# Varying a minibinder against a Gudongella thioredoxin family protein

The target is a thioredoxin family protein from Gudongella.

Target sequence: MEESRIFWIKDQTELDEFSARGRFILYFSSKGCNVCHSVFPKLIQLLKDHPIDIGRIDVDDSKKLAGQSLIFSIPTIIIFDEGREIHRESRFIDFLGLERLFSIMFQ

Starting binder: SFEYELFKEFEEEKEDRAEYERELEEIIEDPEFSPETRRQARRELKKFKETEKRYKKEFEEYRRRNQ

Here is the predicted structure of the unmutated complex.
């Protein structure tokens, strides 16, 4: 179930298709990022009961997408609502703040 | 507990956070980065500092609750 909410995005066409959701999360990471590997499960646990899809982007495989999103540190979590970025977290993720934000978003 | 683990990590990452703060400051001051990138780094630095202040306060509150 939760794996069916996680999508890999490799290019602009896939990003455009994914973004049609209006409310979604983008997760920027890389294969060699140990922090990214530990952060993603925590994000998933926080979202386990919430109906939102996550698009994963590898910054090394998709440099243009990372550049367009102004990504200069990883991991980066960007939260979109109604097609607009409403929040982002980079490198040291504020999970207490995210918990509060998600409780408001999904009330 | 979830709060205990978060505050433990917060204390353990002190040097890494100081380095990250310096990295953001270097981006902000480097004209080789685009104006858009530098503005984003400023927003992230501001948020980073505000979050650190809140975590320190919440960690002190957590300690009081668990005495």
């Amino acid at each position: 179930m939760e794996e069916s909410r996680i999508f890999w995005i490799k290019d602009q066409t896939e990003l455009d298709e994914f973004s049609a959701r209006g409310r979604f999360i983008l997760y920027f990471s890389s294969k060699g990022c140990n922090v990214c590997h530990s952060v993603f499960p925590k994000l998933i646990q926080l979202l386990k009961d919430h109906p939102i899809d996550i698009g994963r982007i590898d910054v090394d495989d998709s440099k243009k997408l990372a550049g367009q999103s102004l990504i200069f540190s990883i991991p980066t979590i960007i939260i979109f609502d109604e097609g607009r970025e409403i929040h982002r977290e980079s490198r040291f993720i504020d999970f207490l703040g995210l918990e509060r934000l998600f409780s408001i978003m999904f009330q | 507990s979830f709060e205990y683990e978060l505050f433990k990590e917060f204390e353990e990452e002190k040097e890494d956070r100081a380095e990250y703060e310096r990295e953001l400051e270097e981006i902000i001051e480097d004209p080789e980065f685009s104006p858009e990138t530098r503005r984003q780094a400023r927003r992230e630095l501001k948020k980073f500092k505000e979050t650190e202040k809140r975590y320190k306060k919440e960690f002190e509150e957590y300690r009081r609750r668990n005495q």

All structures and effects reported here are computed predictions rather than measurements.

## 1. Thr37 and Lys47

Replacing Thr37 with Ala and Lys47 with Gln, both in binder helix 2, likely favors complex formation. Ala37 still packs against target Phe72. Gln47 trades a salt bridge to target Glu89 for a hydrogen bond to the Arg88 backbone; an amide may suit this strand, although neither replacement is tested alone. This variant becomes the reference.

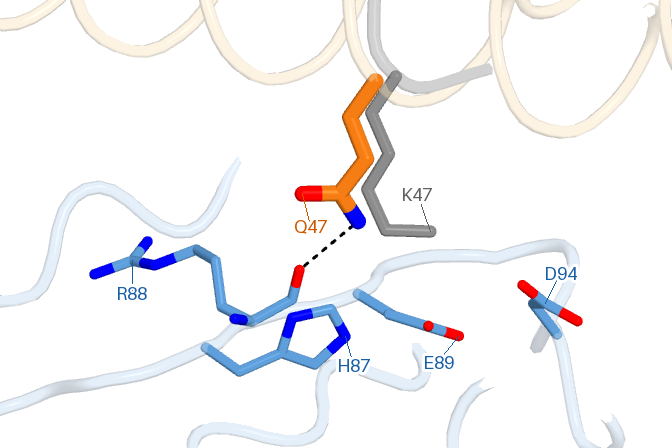
Lys47 to Gln near target Arg88 and Glu89, with the old side chain gray, the new one orange and target residues blue. These views use one predicted model apiece and draw its polar contacts as dashes; some don't hold up in repeat predictions, and the text doesn't count them.

## 2. Phe7, Tyr20 and Tyr55

Against the reference, changing Phe7 to Thr, Tyr20 to Asp and Tyr55 to Gln confers greatly diminished predicted binding. In helix 1, position 7 has no steady contact either way, while Asp20 exchanges packing on target Ser73, Arg91 and Phe92 for a salt bridge to Arg91. In helix 2, Gln55 loses the tyrosine's hold on target Asp94 and Leu96. The new charge pair apparently cannot make up for the lost rings.

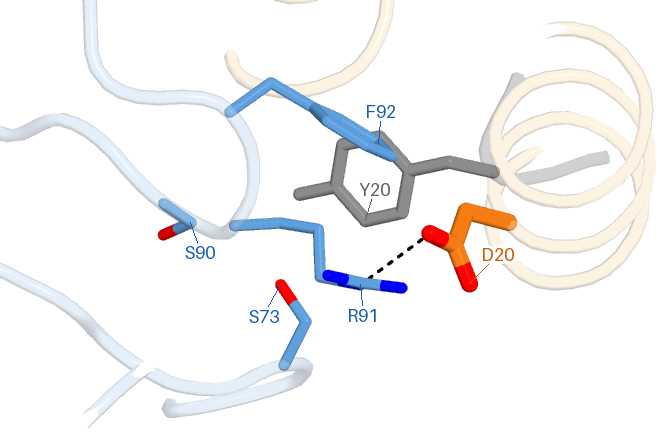
Tyr20 to Asp, with target Ser73, Ser90, Arg91 and Phe92.

## 3. Ala37 and Gln40

Predicted binding after changing Ala37 to Leu and Gln40 to Phe is much weaker. Leu37 keeps contact with target Phe72, but Phe40 reaches only Leu70, whereas glutamine also met Phe72 and Arg88. Binder Glu44 loses its salt bridge to Arg88, suggesting that the rigid ring disturbs its neighbors.

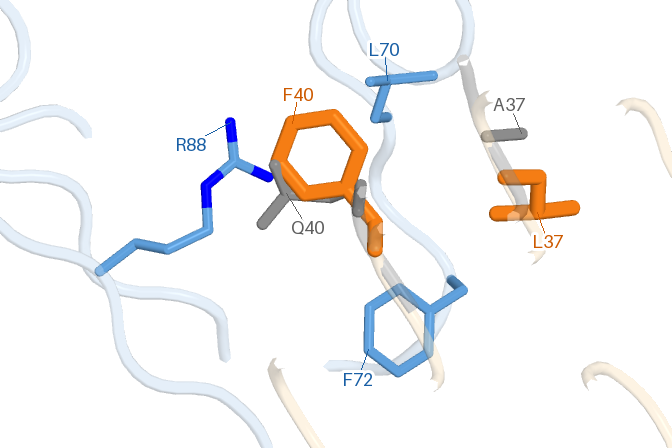
Gln40 to Phe and Ala37 to Leu, with target Leu70, Phe72 and Arg88.

## 4. Arg17 and Glu58

Per the model, changing Arg17 to Gln and Glu58 to Arg moves binding neither appreciably up nor down. Gln17 packs on target Phe92 as arginine did, so the charge seems dispensable. Glu58, in helix 2, only grazes the target in this reference, and Arg58 lies near the like-charged target Arg100 without evident net cost. The reference stands.

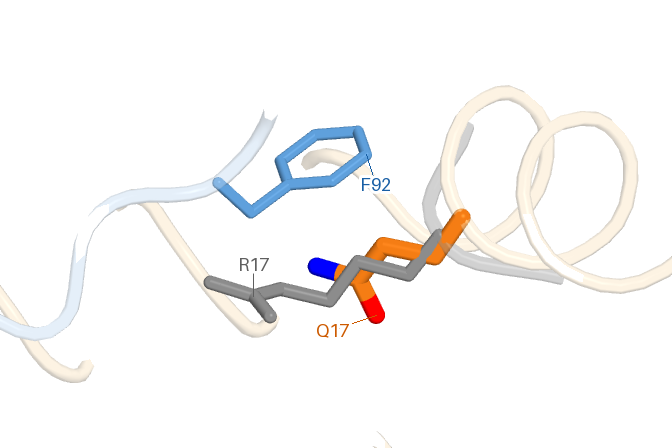
Arg17 to Gln, with target Phe92.

## 5. Glu13, Tyr55 and Glu58

Changing Glu13 to Leu, Tyr55 to Lys and Glu58 to Asp likely disfavors complex formation. Leu13, in helix 1, loses contact with target Phe92, and Asp58 has no steady partner. Lys55 merely brushes target Asp94, suggesting that opposite charge is a poor substitute for tyrosine's hydrogen bond and packing.

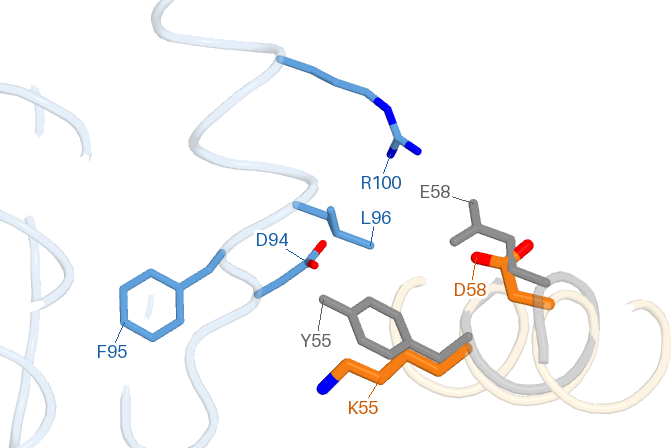
Tyr55 to Lys and Glu58 to Asp, with target Asp94, Phe95, Leu96 and Arg100.

## 6. Asp16, Ala37 and Phe48

Judged against the reference, changing Asp16 to Asn, Ala37 to Trp and Phe48 to Tyr confers improved predicted binding. Asn16, in helix 1, shifts from target Phe92 to Arg91. The broad indole of Trp37 covers target Leu70 as well as Phe72. Tyr48, in helix 2, exchanges packing on Phe92 for hydrogen bonds to the backbone of target Ser90 and Phe92, which phenylalanine's side chain cannot make.

Binder Phe7 and Phe10 also gain packing, on target Leu96 and Phe92 respectively, and Glu58 now pairs with target Arg100. The credit cannot be divided, and all three replacements enter the new reference.

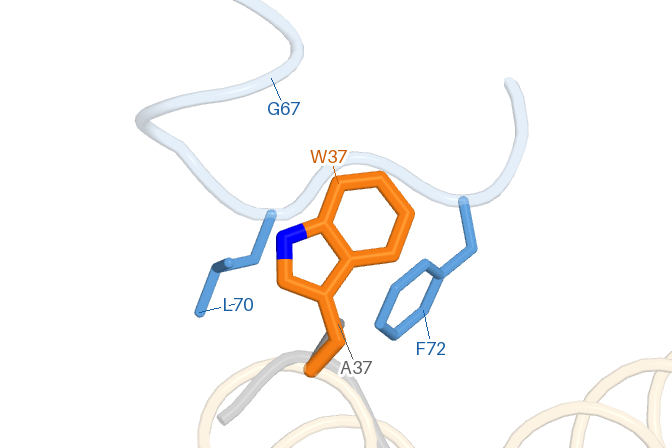
Ala37 to Trp, with target Gly67, Leu70 and Phe72.

## 7. Arg17 and Glu58

After changing Arg17 to Ala and Glu58 to Lys, binding is expected to be much weaker. Ala17 still touches target Phe92, while Lys58 packs on Leu96 and forfeits the salt bridge to Arg100. The earlier reference lacked that bridge, which may explain why charge reversal was tolerated in variant 4; the small alanine may also contribute.

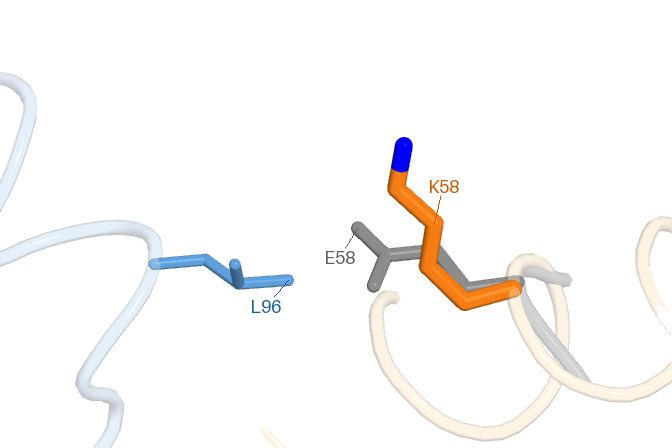
Glu58 to Lys near target Leu96, with the old binder laid onto the new pose.

## 8. Ile27 and Glu44

Modelled binding moves sharply downward when Ile27 becomes Gln and Glu44 becomes Lys. Both original residues, one from each helix, pack on target Phe72, and neither replacement does. Lys44 hydrogen-bonds to target Ser73 but cannot pair with Arg88. Losing both nonpolar cover and charge complementarity plausibly explains the decline.

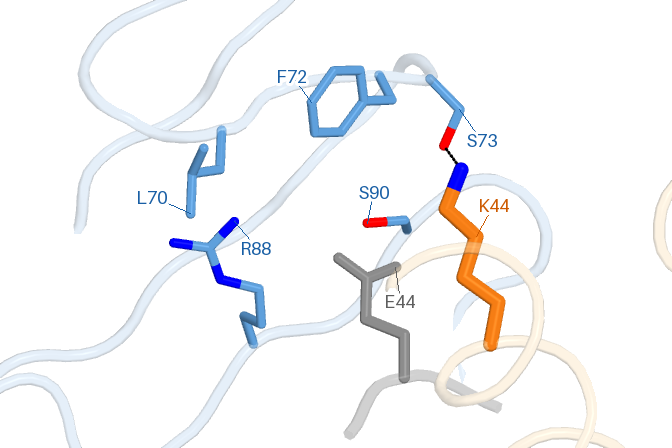
Glu44 to Lys, with target Leu70, Phe72, Ser73, Arg88 and Ser90.

## 9. Phe2, Phe10 and Arg54

Replacing Phe2, Phe10 and Arg54 with Tyr likely disfavors complex formation strongly. In the reference, Phe2 grazes target Glu99, Phe10 packs on Phe92, and Arg54, in helix 2, pairs with Asp94 despite the nearby Arg100. Tyrosine cannot keep that salt bridge, but the variant has no reliably predicted placement, so the cause remains uncertain.

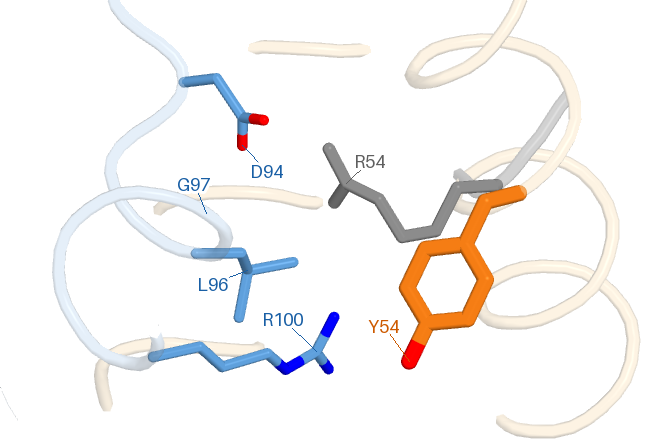
Arg54 to Tyr, laid onto the earlier design's pose, with target Asp94, Leu96, Gly97 and Arg100.

## 10. Phe10 and Asn16

Relative to the reference, changing Phe10 to Tyr and Asn16 to Asp confers diminished predicted binding. Tyr10 loses steady contact with target Phe92, and Asp16 returns from Arg91 to Phe92. Binder Leu6 and Phe7 also lose packing on target Phe95 and Leu96, respectively. The added hydroxyl may sit poorly in this nonpolar patch, though its effect is not isolated.

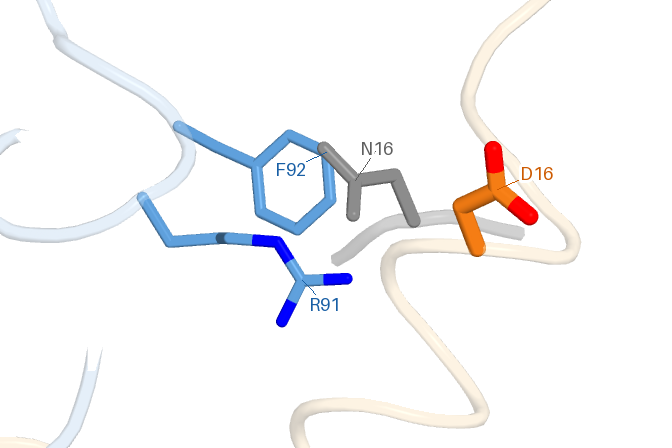
Asn16 to Asp, with target Arg91 and Phe92.

## 11. Leu24 and Glu58

Computed binding after changing Leu24 to Arg and Glu58 to Asn is much weaker. Arg24, in helix 1, keeps contact with target Phe72 and adds a hydrogen bond to Ser73, but binder Tyr20 loses both those partners. Neutral Asn58 gives up the salt bridge to target Arg100. Either loss could outweigh the new bond.

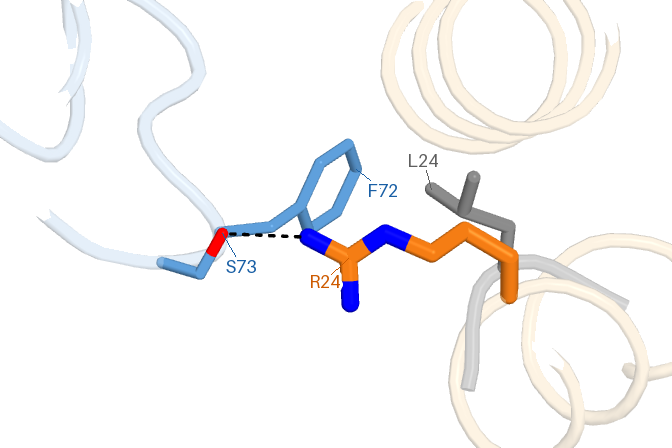
Leu24 to Arg, with target Phe72 and Ser73.

## 12. Leu24 and Gln47

Per the model, changing Leu24 to Trp and Gln47 to Lys moves binding far downward. Trp24 only skims target Phe72, where leucine packed, and may be too bulky. Lys47 restores the salt bridge to target Glu89 at the expense of hydrogen bonds to Glu89 and the Arg88 backbone. The result agrees with variant 1 in hinting at a preference for glutamine.

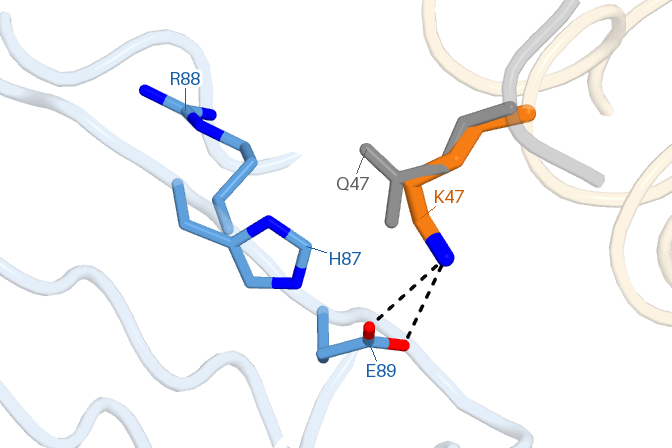
Gln47 to Lys, with target His87, Arg88 and Glu89.

## 13. Glu9 and Glu13

Changing Glu9 to Gln and Glu13 to Asp, both in helix 1, likely disfavors complex formation. Uncharged Gln9 loses the salt bridge to target Lys42, a plausible cause. Asp13 still packs on target Phe92, although binder Phe10 no longer does.

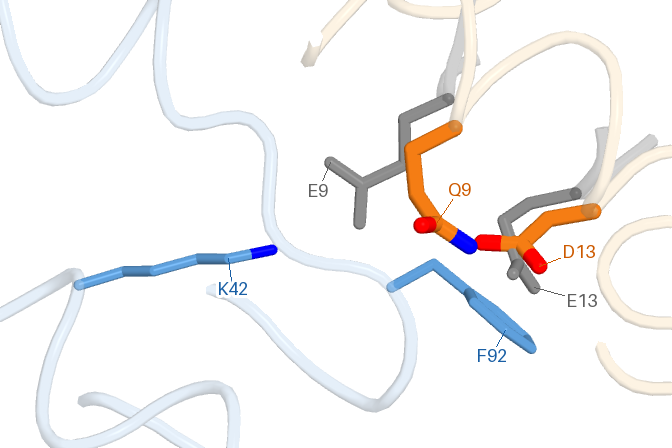
Glu13 to Asp and Glu9 to Gln, with target Lys42 and Phe92.

## 14. Phe7, Glu44 and Phe59

Compared with the reference, changing Phe7 to Gln, Glu44 to Asp and Phe59 to Tyr confers greatly diminished predicted binding. Gln7 still meets target Leu96, and position 59, in helix 2, has no steady contact either way. Asp44 keeps the charge but, one methylene shorter, scarcely reaches target Phe72 and Arg88. Length therefore appears to matter here alongside charge.

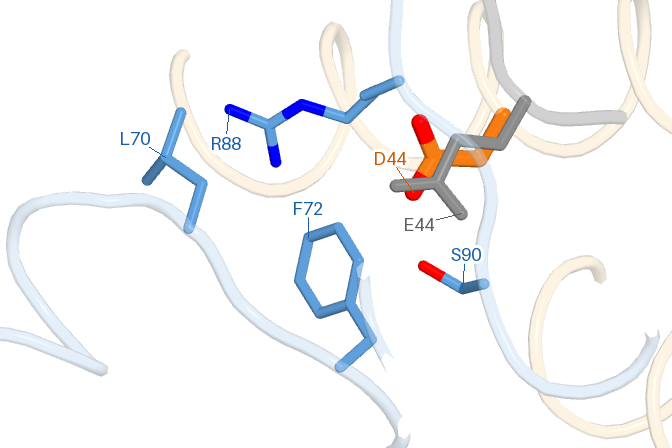
Glu44 to Asp, with target Leu70, Phe72, Arg88 and Ser90.

## 15. Tyr20 and Tyr55

Predicted binding after changing Tyr20 to Met and Tyr55 to Ser is much weaker. The reference's Tyr20 spans target Phe72, Ser73, Ser90 and Arg91, while Tyr55 engages Asp94 and Leu96. The variant cannot be placed with confidence, but losing both broad rings is a reasonable explanation.

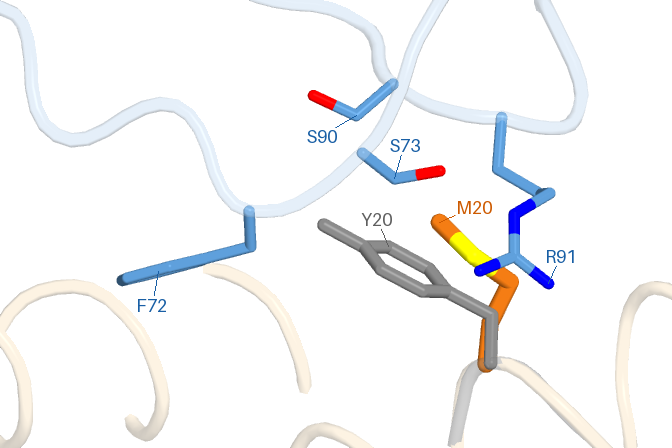
Tyr20 to Met, laid onto the earlier design's pose, with target Phe72, Ser73, Ser90 and Arg91.

## 16. Arg17, Tyr20 and Trp37

Modelled binding falls steeply when Arg17 becomes Ala, Tyr20 becomes Asp and Trp37 becomes Tyr. All three replacements shrink side chains that pack on target Phe92 or Phe72. Reduced coverage may be responsible, but no dependable arrangement emerges to confirm it.

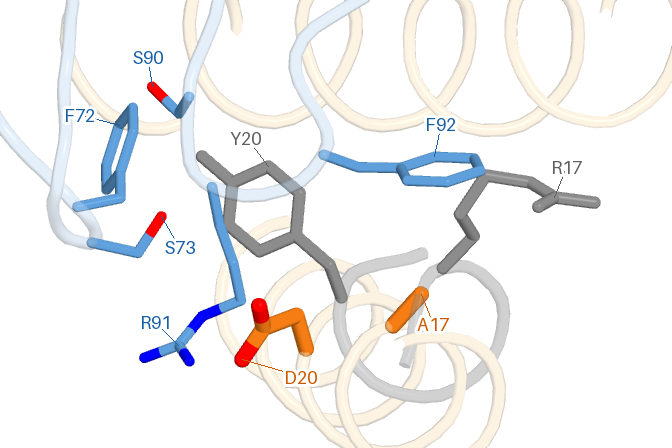
Tyr20 to Asp and Arg17 to Ala, with target Phe72, Ser73, Ser90, Arg91 and Phe92.

## 17. Arg17 and Gln40

Changing Arg17 to Val and Gln40 to Met likely disfavors complex formation strongly. Branched valine suits helices poorly, and methionine lacks the amide of Gln40, which lies against target Leu70, Phe72 and Arg88. With the variant's position uncertain, contacts cannot settle the cause.

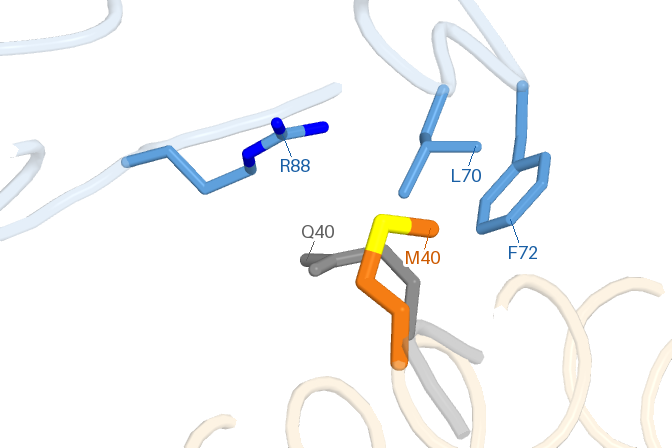
Gln40 to Met, laid onto the earlier design's pose, with target Leu70, Phe72 and Arg88.

## What the target asks of a binder

Variant 6 is the best design, with a confidently modelled interface and much stronger predicted binding than the starting binder. It carries Asn16, Trp37, Gln47 and Tyr48.

Final binder: SFEYELFKEFEEEKENRAEYERELEEIIEDPEFSPEWRRQARRELKQYKETEKRYKKEFEEYRRRNQ

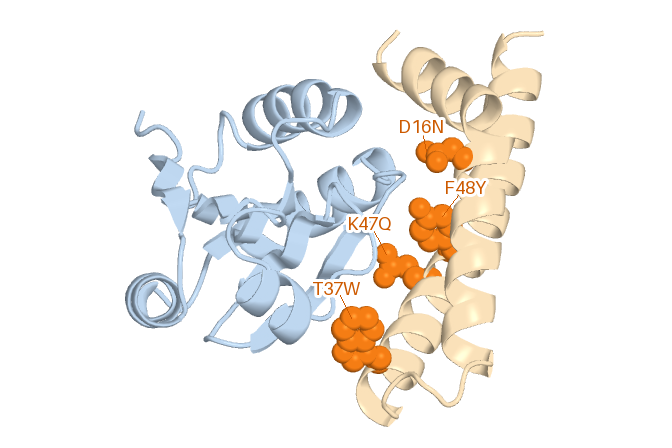
The final complex, with the target pale blue, the binder pale orange and side chains that differ from the start as orange spheres.

Because replacements came in groups, each positional preference is an inference. The predictions favor surrounding target Phe72 with binder Tyr20, nonpolar Leu24 and Ile27, broad Trp37 and polar Gln40. Target Phe92 is met by binder Phe10 and the long side chains at 13 and 17, and target Leu96 by Leu6, Phe7 and Tyr55.

Among polar contacts, they favor Gln47 and Tyr48 bonding to the target backbone at Arg88, Ser90 and Phe92, and Asn16 beside target Arg91. Binder glutamates at 9, 44 and 58 complement target Lys42, Arg88 and Arg100, while Arg54 and Tyr55 hold target Asp94.

The predictions argue against removing the rings at 20 and 55, shortening or reversing Glu44, breaking the other glutamate salt bridges, and trading established packing or backbone hydrogen bonds for a new charge pair.